Eighteen Questions About a Minibinder for a DUF3293 Domain-Containing Protein

The target is a DUF3293 domain-containing protein from Rhodovarius.

Target sequence: MRAWSSRPCRRWPFNKARAFRLSTYEAAGIRVRPGDRIRMRGLFLTAENPGGRRWPAGLNRRRMALLAALLPRPWLPAWSGLGGWREAMFLAPDTRRTRRLARRFGQAAVLLLGPRGARLHWLACSGPHKLASARPCCA
Starting binder sequence: MSFFKSLEDELNKQLSKGKTPEEQMKNLKELAKKFVKEFFIDVPDPEKLTKKIAKSLLKIHKELKEKLKKQ

Backbone model:
Amino acid sequence: MRAWSSRPCRRWPFNKARAFRLSTYEAAGIRVRPGDRIRMRGLFLTAENPGGRRWPAGLNRRRMALLAALLPRPWLPAWSGLGGWREAMFLAPDTRRTRRLARRFGQAAVLLLGPRGARLHWLACSGPHKLASARPCCA
Amino acid sequence: MSFFKSLEDELNKQLSKGKTPEEQMKNLKELAKKFVKEFFIDVPDPEKLTKKIAKSLLKIHKELKEKLKKQ
């Protein structure tokens, strides 16, 4: 099982990892950036664009609907953005199930909220053989 | 907001429980209280935060409702 790390996977392009660090994350009108000290707990995650690459909108919609059905409740709709880049997200309880779902949906990073503030946690690298064993949902 | 269909269904469910706008807002505030309890730590004014979250949920619901009318 892939672990979470304080550093991005070395296969990630530098500019994509930097984009996560510079992004603003929002739920219910409350904006959060990595490094903020805020009185919140939970996890920002998405099912969109696994591996940090654009996927077709229909696939992203289906993946988000599936994640929404599987996430522990309660969760809030959320968003992230930087410049013209925007992704739909969830703010969900930080549980083993939520972290497992983030891994299963191919998330490069999640934003963890806790007593030490908002911190990015990065999914460790895995080999390409995982793709052969994981059946993608086809549009 | 079409990719949030399950949230759209949940908001419609909570609001349809109430017959009046007052009952509907009460249901949104109860839902917002659950979010405050789940996601926020030792907030100084939980009622103010509850109202803020309830307004955000109402805004989301209104946006979804407007999209349905334009079909």

Every structure and binding effect described here is computed; none has been measured in a laboratory.

1. What does changing S to Q at position 56, in the binder's third helix, do to the starting design, which serves as the first parent sequence? Predicted binding is essentially unchanged, so the parent stays as it is. The S56 side chain hydrogen-bonds to the backbone of the target's A28 and touches that residue. Q56 loses the hydrogen bond but lies against A28 and G29. The longer side chain's extra contact may make up for the lost bond.

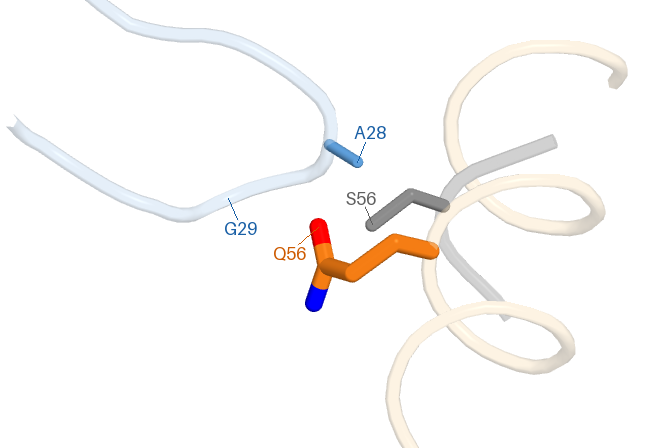
Close-up of S56Q, with the old side chain in gray, the new one in orange and the target's A28 and G29 in blue. Throughout, dashed lines are the polar contacts of just the one model drawn; the text counts only contacts that most of the models share.

2. How does the binder respond to F to A at position 40, in the loop after its second helix? Computed binding stays about level, and the change is not kept. F40 rests against the target's I30 and M40, and its backbone hydrogen-bonds to R41. A40 only grazes R39 and M40. Elsewhere, the binder's F39 gains contact with G42, L49 with I30 and K52 with G29. These new contacts may offset the loss of the large aromatic side chain.

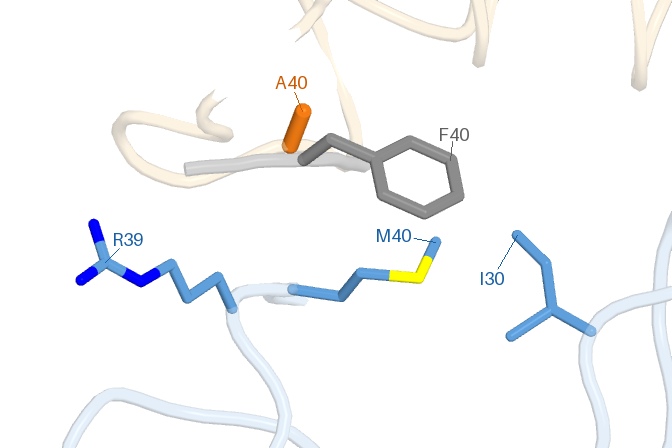
Close-up of F40A, with the target's I30, R39 and M40 drawn.

3. And F to S one position earlier, at 39, the end of the second helix? This variant is far inferior to the parent sequence in predicted binding, and F39 stays. In the parent, F39 lies among the target's P74, W75, L76, L91, A92 and P93, while its backbone pairs with that of R41. For S39, the model finds no placement it can trust. A likely reason is that a small, polar side chain cannot fill a pocket shaped by so many nonpolar neighbors.

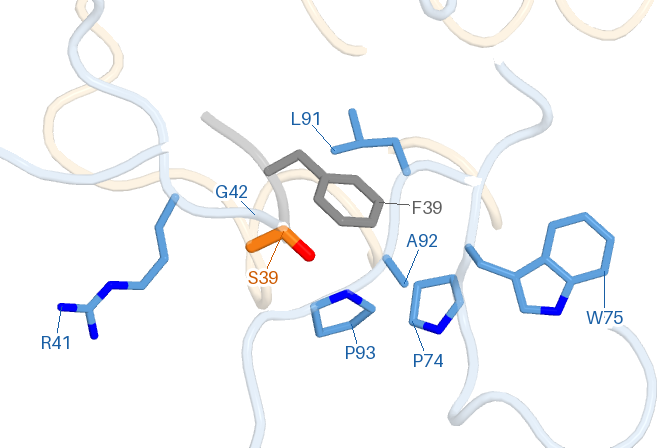
Close-up of F39S, with the target's R41, G42, P74, W75, L91, A92 and P93 drawn.

4. Does it matter if L becomes F at position 57, in the third helix? Hardly: predicted binding is unchanged within the resolution of the comparison, and L57 is retained. L57 makes only marginal contact with the target's L76, whereas F57 sits firmly against it. Both side chains are nonpolar, so the swap keeps the local character, but the added contact brings no predicted gain.

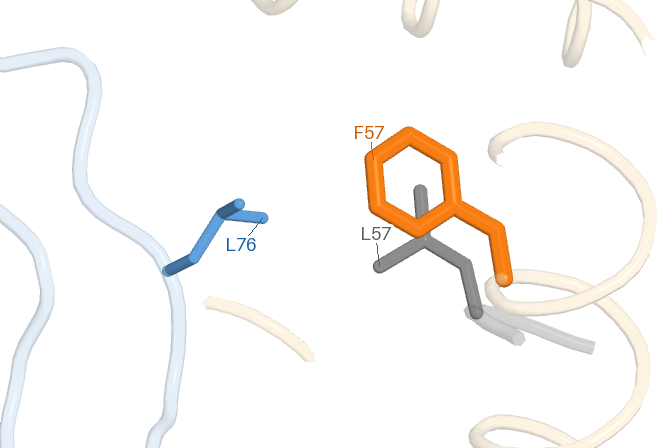
Close-up of L57F, with the target's L76 drawn.

5. What if position 40 keeps its aromatic ring but gains a hydroxyl, F to Y? The complex is predicted to be about as stable as before, and the parent sequence carries on. Y40 still touches the target's M40 but loses I30 and the backbone hydrogen bond to R41. The whole pose shifts: K34 gains P74, F35 trades P74 for L91, and F39 gains G42 while losing L76. With so many contacts exchanged, the level result cannot be pinned on the hydroxyl itself.

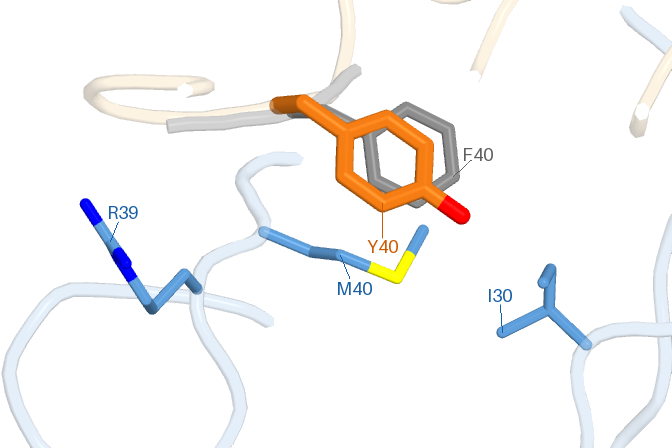
Close-up of F40Y, with the target's I30, R39 and M40 drawn.

6. How does the loop take a positive charge, I to K at position 41? Computed binding goes down plainly, and I41 remains. I41 touches the target's R39, M40 and R41, and its backbone pairs with that of R39. K41 keeps contact only with R41, which carries the same charge. The backbone hydrogen bonds from K37 and E38 to R41 also disappear, despite new contacts from F39 to G42 and from I60 to W79. Repulsion between like charges is a probable cause.

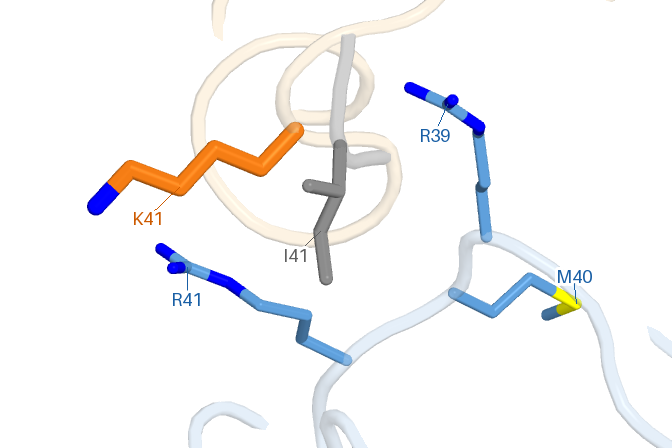
Close-up of I41K, with the target's R39, M40 and R41 drawn.

7. What follows from two changes together, S to E at position 6 in the first helix and F to L at position 39? The pair is predicted to destabilize the complex severely, and neither change is adopted. S6 only brushes the target's W75, while F39 has the broad nonpolar contacts described above. Neither new side chain settles into a reliable modeled position. Leucine is nonpolar but lacks the aromatic ring, which may matter at 39; still, the two changes are never separated, so the blame cannot be assigned.

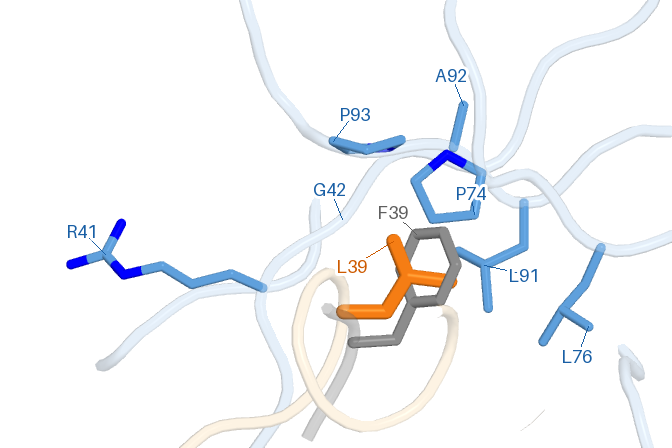
Close-up of F39L, with the target's R41, G42, P74, L76, L91, A92 and P93 drawn.

8. Can the end of the second helix accept E to D at position 38 along with F to Y at position 39? The double variant holds level with the parent sequence in predicted binding, and the parent is kept. D38 retains the backbone hydrogen bond to R41 but loses E38's contact with P74 and P93. Y39 keeps its backbone pairing with R41 and its contact with L91, A92 and P93, and touches G42. It gives up packing against P74, W75 and L76, while its side chain hydrogen-bonds to the backbones of P74 and L91. Those polar bonds may balance the lost packing.

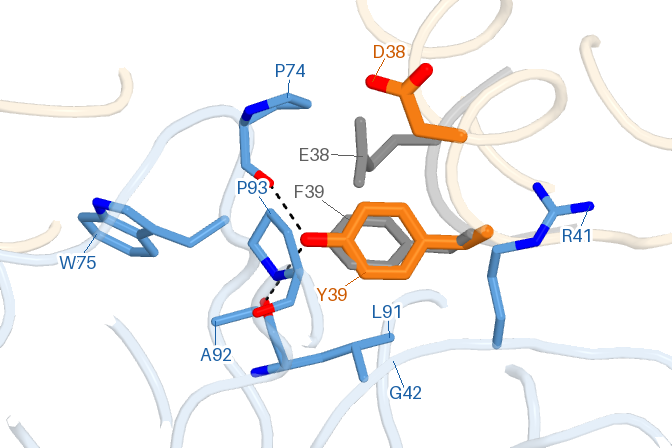
Close-up of F39Y and E38D, with the target's R41, G42, P74, W75, L91, A92 and P93 drawn.

9. What does F to Y do at position 35, in the middle of the second helix? Predicted binding is improved, and Y35 enters the parent sequence. F35 lies against the target's P74, W75 and L76; Y35 keeps P74 and L76. In the first helix, F3 gains contact with A65 and F4 with W75. Tyrosine keeps the aromatic ring while adding a polar group, which may suit this site, though the contacts show no new hydrogen bond from Y35 here.

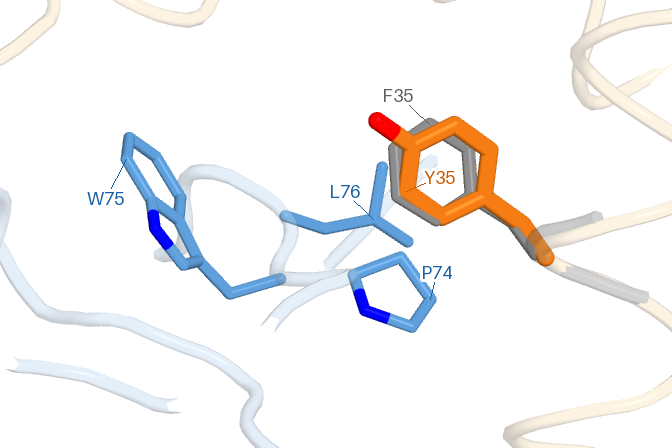
Close-up of F35Y, with the target's P74, W75 and L76 drawn.

10. With Y35 in place, what do I to L at position 41 and P to D at position 44, both in the loop, do together? Computed binding neither rises nor falls appreciably, and neither change is carried forward. L41 reproduces I41's contacts with the target's R39, M40 and R41, including the backbone pairing with R39. P44 only skims R39, and D44 has no lasting contact. Leucine and isoleucine are similar in size and equally nonpolar, which fits the level result.

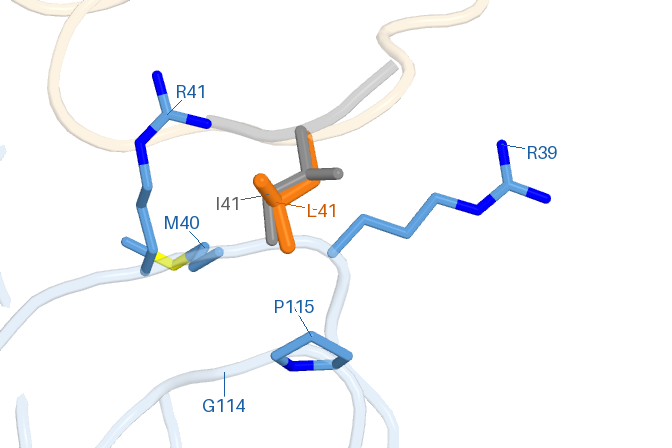
Close-up of I41L, with the target's R39, M40, R41, G114 and P115 drawn.

11. What about F to Y at position 3, near the start of the first helix? This variant is predicted to stabilize the complex, so Y3 joins Y35 in the parent sequence. F3 nestles among the target's M64, A65 and A88. Y3 keeps all three and adds R61. A tyrosine offers both a ring for the nonpolar neighbors and a hydroxyl that tolerates a charged one, a plausible reason for the gain.

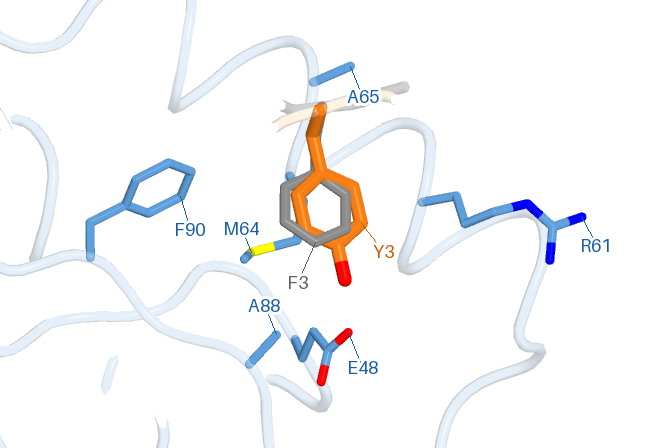
Close-up of F3Y, with the target's E48, R61, M64, A65, A88 and F90 drawn.

12. Does P to D at position 44 behave differently when tried alone? Its predicted effect is again close to nil, and P44 stays. Here P44 touches the target's R39, and D44 forms a salt bridge with that same arginine. Opposite charges attract, yet the prediction shows no net benefit. One possibility is that the new attraction merely replaces the value of the old contact.

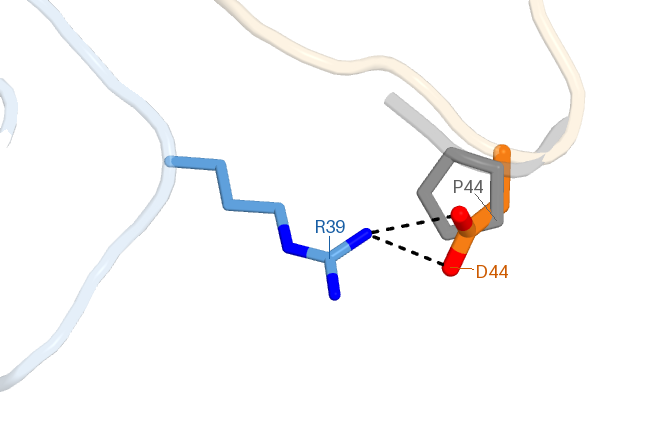
Close-up of P44D, with the target's R39 drawn.

13. What if the first helix gives up a negative charge, E to Q at position 10? The variant is inferior in predicted binding, and E10 is kept. E10 forms a salt bridge with the target's R73, while Q10 has no stable contact with the target. Glutamine is similar in size but uncharged, so the lost charge pairing is the likeliest explanation.

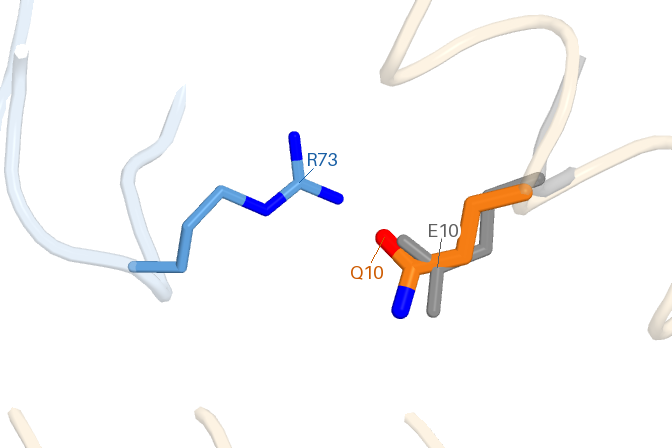
Close-up of E10Q, with the target's R73 drawn.

14. And if the second helix gives up a positive one, K to L at position 34? Predicted binding is unaltered to any meaningful degree, and K34 remains. K34 lies against the target's P74, which L34 just reaches. The lysine has no charged partner in the modeled contacts, which may be why losing its charge costs little.

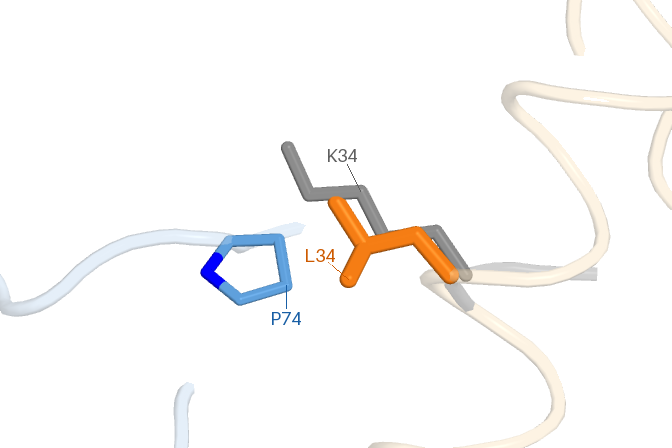
Close-up of K34L, with the target's P74 drawn.

15. How does position 40 fare with an acid, F to D? Computed binding drops steeply, and F40 stays. F40 touches the target's I30 and M40; D40 loses both but gains contact and a salt bridge with R41. Y35 also gains contact with W75 and a side-chain hydrogen bond to its backbone, and Y3 gains F90. Against that, Y3 loses R61 and A88, and K37 loses its backbone hydrogen bond to R41. A charged side chain probably suits the nonpolar neighbors poorly, and the salt bridge does not compensate.

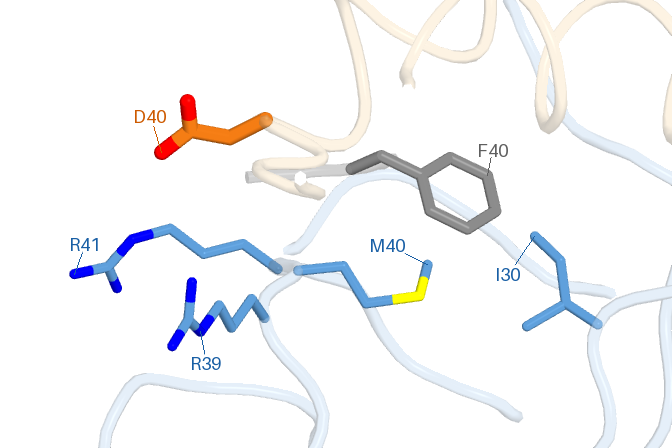
Close-up of F40D, with the target's I30, R39, M40 and R41 drawn.

16. Can position 57 hold the largest side chain, L to W? The predicted complex is heavily destabilized, and L57 is retained. L57 makes slight contact with the target's L76, whereas W57 has no dependable modeled position. Since F is tolerated here in the earlier background, the extra bulk of tryptophan may be what the site cannot accommodate.

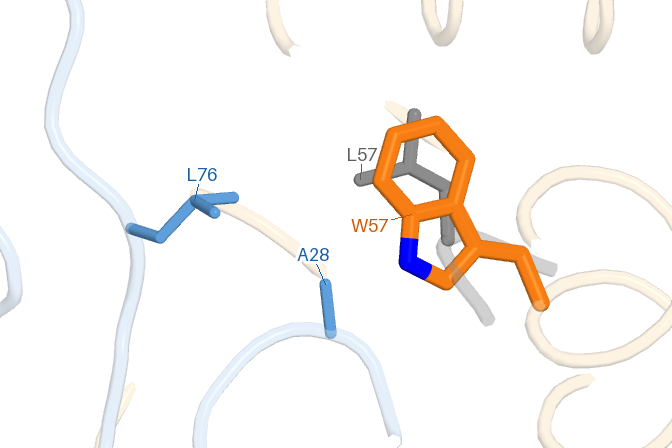
Close-up of L57W, with the target's A28 and L76 drawn.

17. What do S to D at position 2, in the first helix, and I to A at position 53, in the third, do as a pair? The double variant is superior in predicted binding, and both changes enter the parent sequence. S2 has no settled contact, while D2 comes within light reach of the target's R61. I53 grazes A28 and I30, and A53 touches nothing steadily. Y35 gains a side-chain hydrogen bond to the backbone of W75, and I41 gains P115, although P44 loses R39 and S56 loses A28. An acid near an arginine is favorable chemistry, but the two changes are not tested apart, so neither earns the credit.

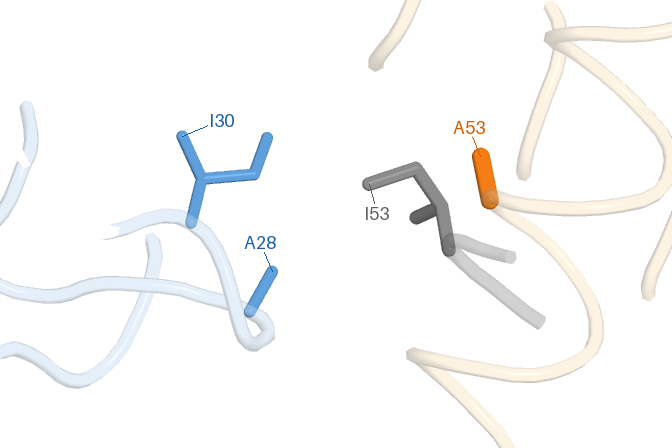
Close-up of I53A, with the target's A28 and I30 drawn.

18. From this new parent, what do D to L at position 2 and L to M at position 57 do together? Predicted binding is sharply reduced, and both changes are dropped. L2 loses D2's light contact with the target's R61, while M57 grazes L76 just as L57 does. Y35 also loses its hydrogen bond to the backbone of W75. Removing the acid near R61 may contribute, but these small contact changes do not fully explain so large a drop, and the pair is not separated.

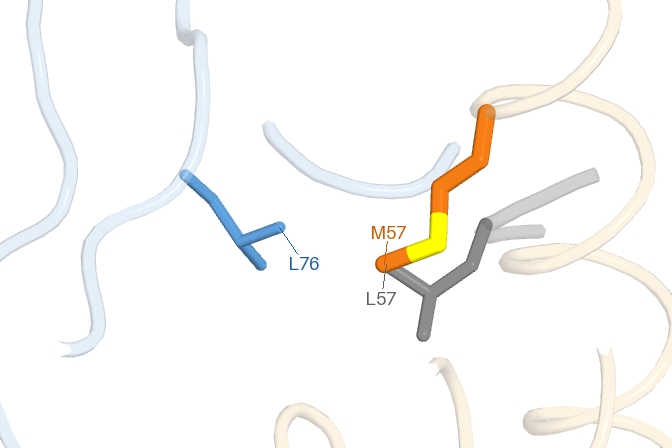
Close-up of L57M, with the target's L76 drawn.

The best design overall is therefore the parent sequence carrying S2D, F3Y, F35Y and I53A, and its predicted binding is far better than that of the starting design.

Final binder sequence: MDYFKSLEDELNKQLSKGKTPEEQMKNLKELAKKYVKEFFIDVPDPEKLTKKAAKSLLKIHKELKEKLKKQ

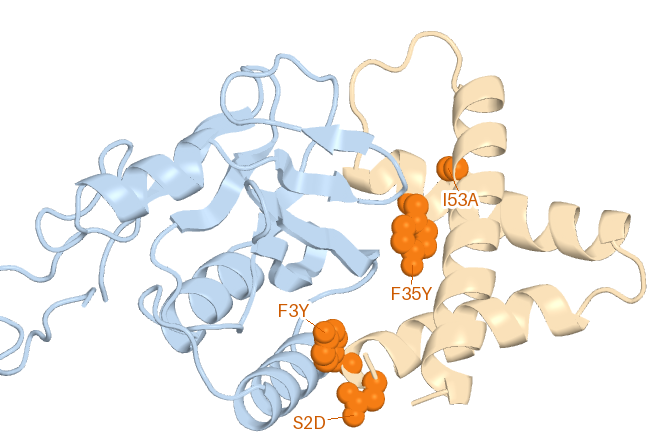
The whole final complex, with the target in pale blue, the binder in pale orange and the side chains that differ from the start as orange spheres.

What does this target want from a binder? The predictions favor an aromatic side chain at position 39, set among P74, L76, L91, A92 and P93. Serine fails there, leucine fails alongside another change, and tyrosine holds level alongside E38D. Positions 3 and 35 favor tyrosine over phenylalanine: Y3 sits by R61, M64, A65 and A88, and Y35 by P74 and L76, with a hydrogen bond to the backbone of W75 in the final model.

The loop favors an uncharged side chain at position 40, where alanine and tyrosine are tolerated but aspartate is not, even with a salt bridge to R41. Position 41 favors a nonpolar side chain and disfavors lysine, which meets the target's arginines. Acids find better use in the first helix. Glutamate outperforms glutamine at position 10, where it can pair with R73, although that salt bridge is not among the final model's main contacts. Aspartate at position 2, near R61, appears only in paired changes, so its value remains uncertain, as does that of alanine at 53.

Position 57 is best left as leucine: phenylalanine adds nothing, tryptophan is strongly disfavored, and methionine is tested only alongside D2L. Positions 34, 44 and 56 look permissive to the changes tried. The broader lesson is that a new contact, even a salt bridge, is no guarantee of stronger predicted binding; what it displaces matters too.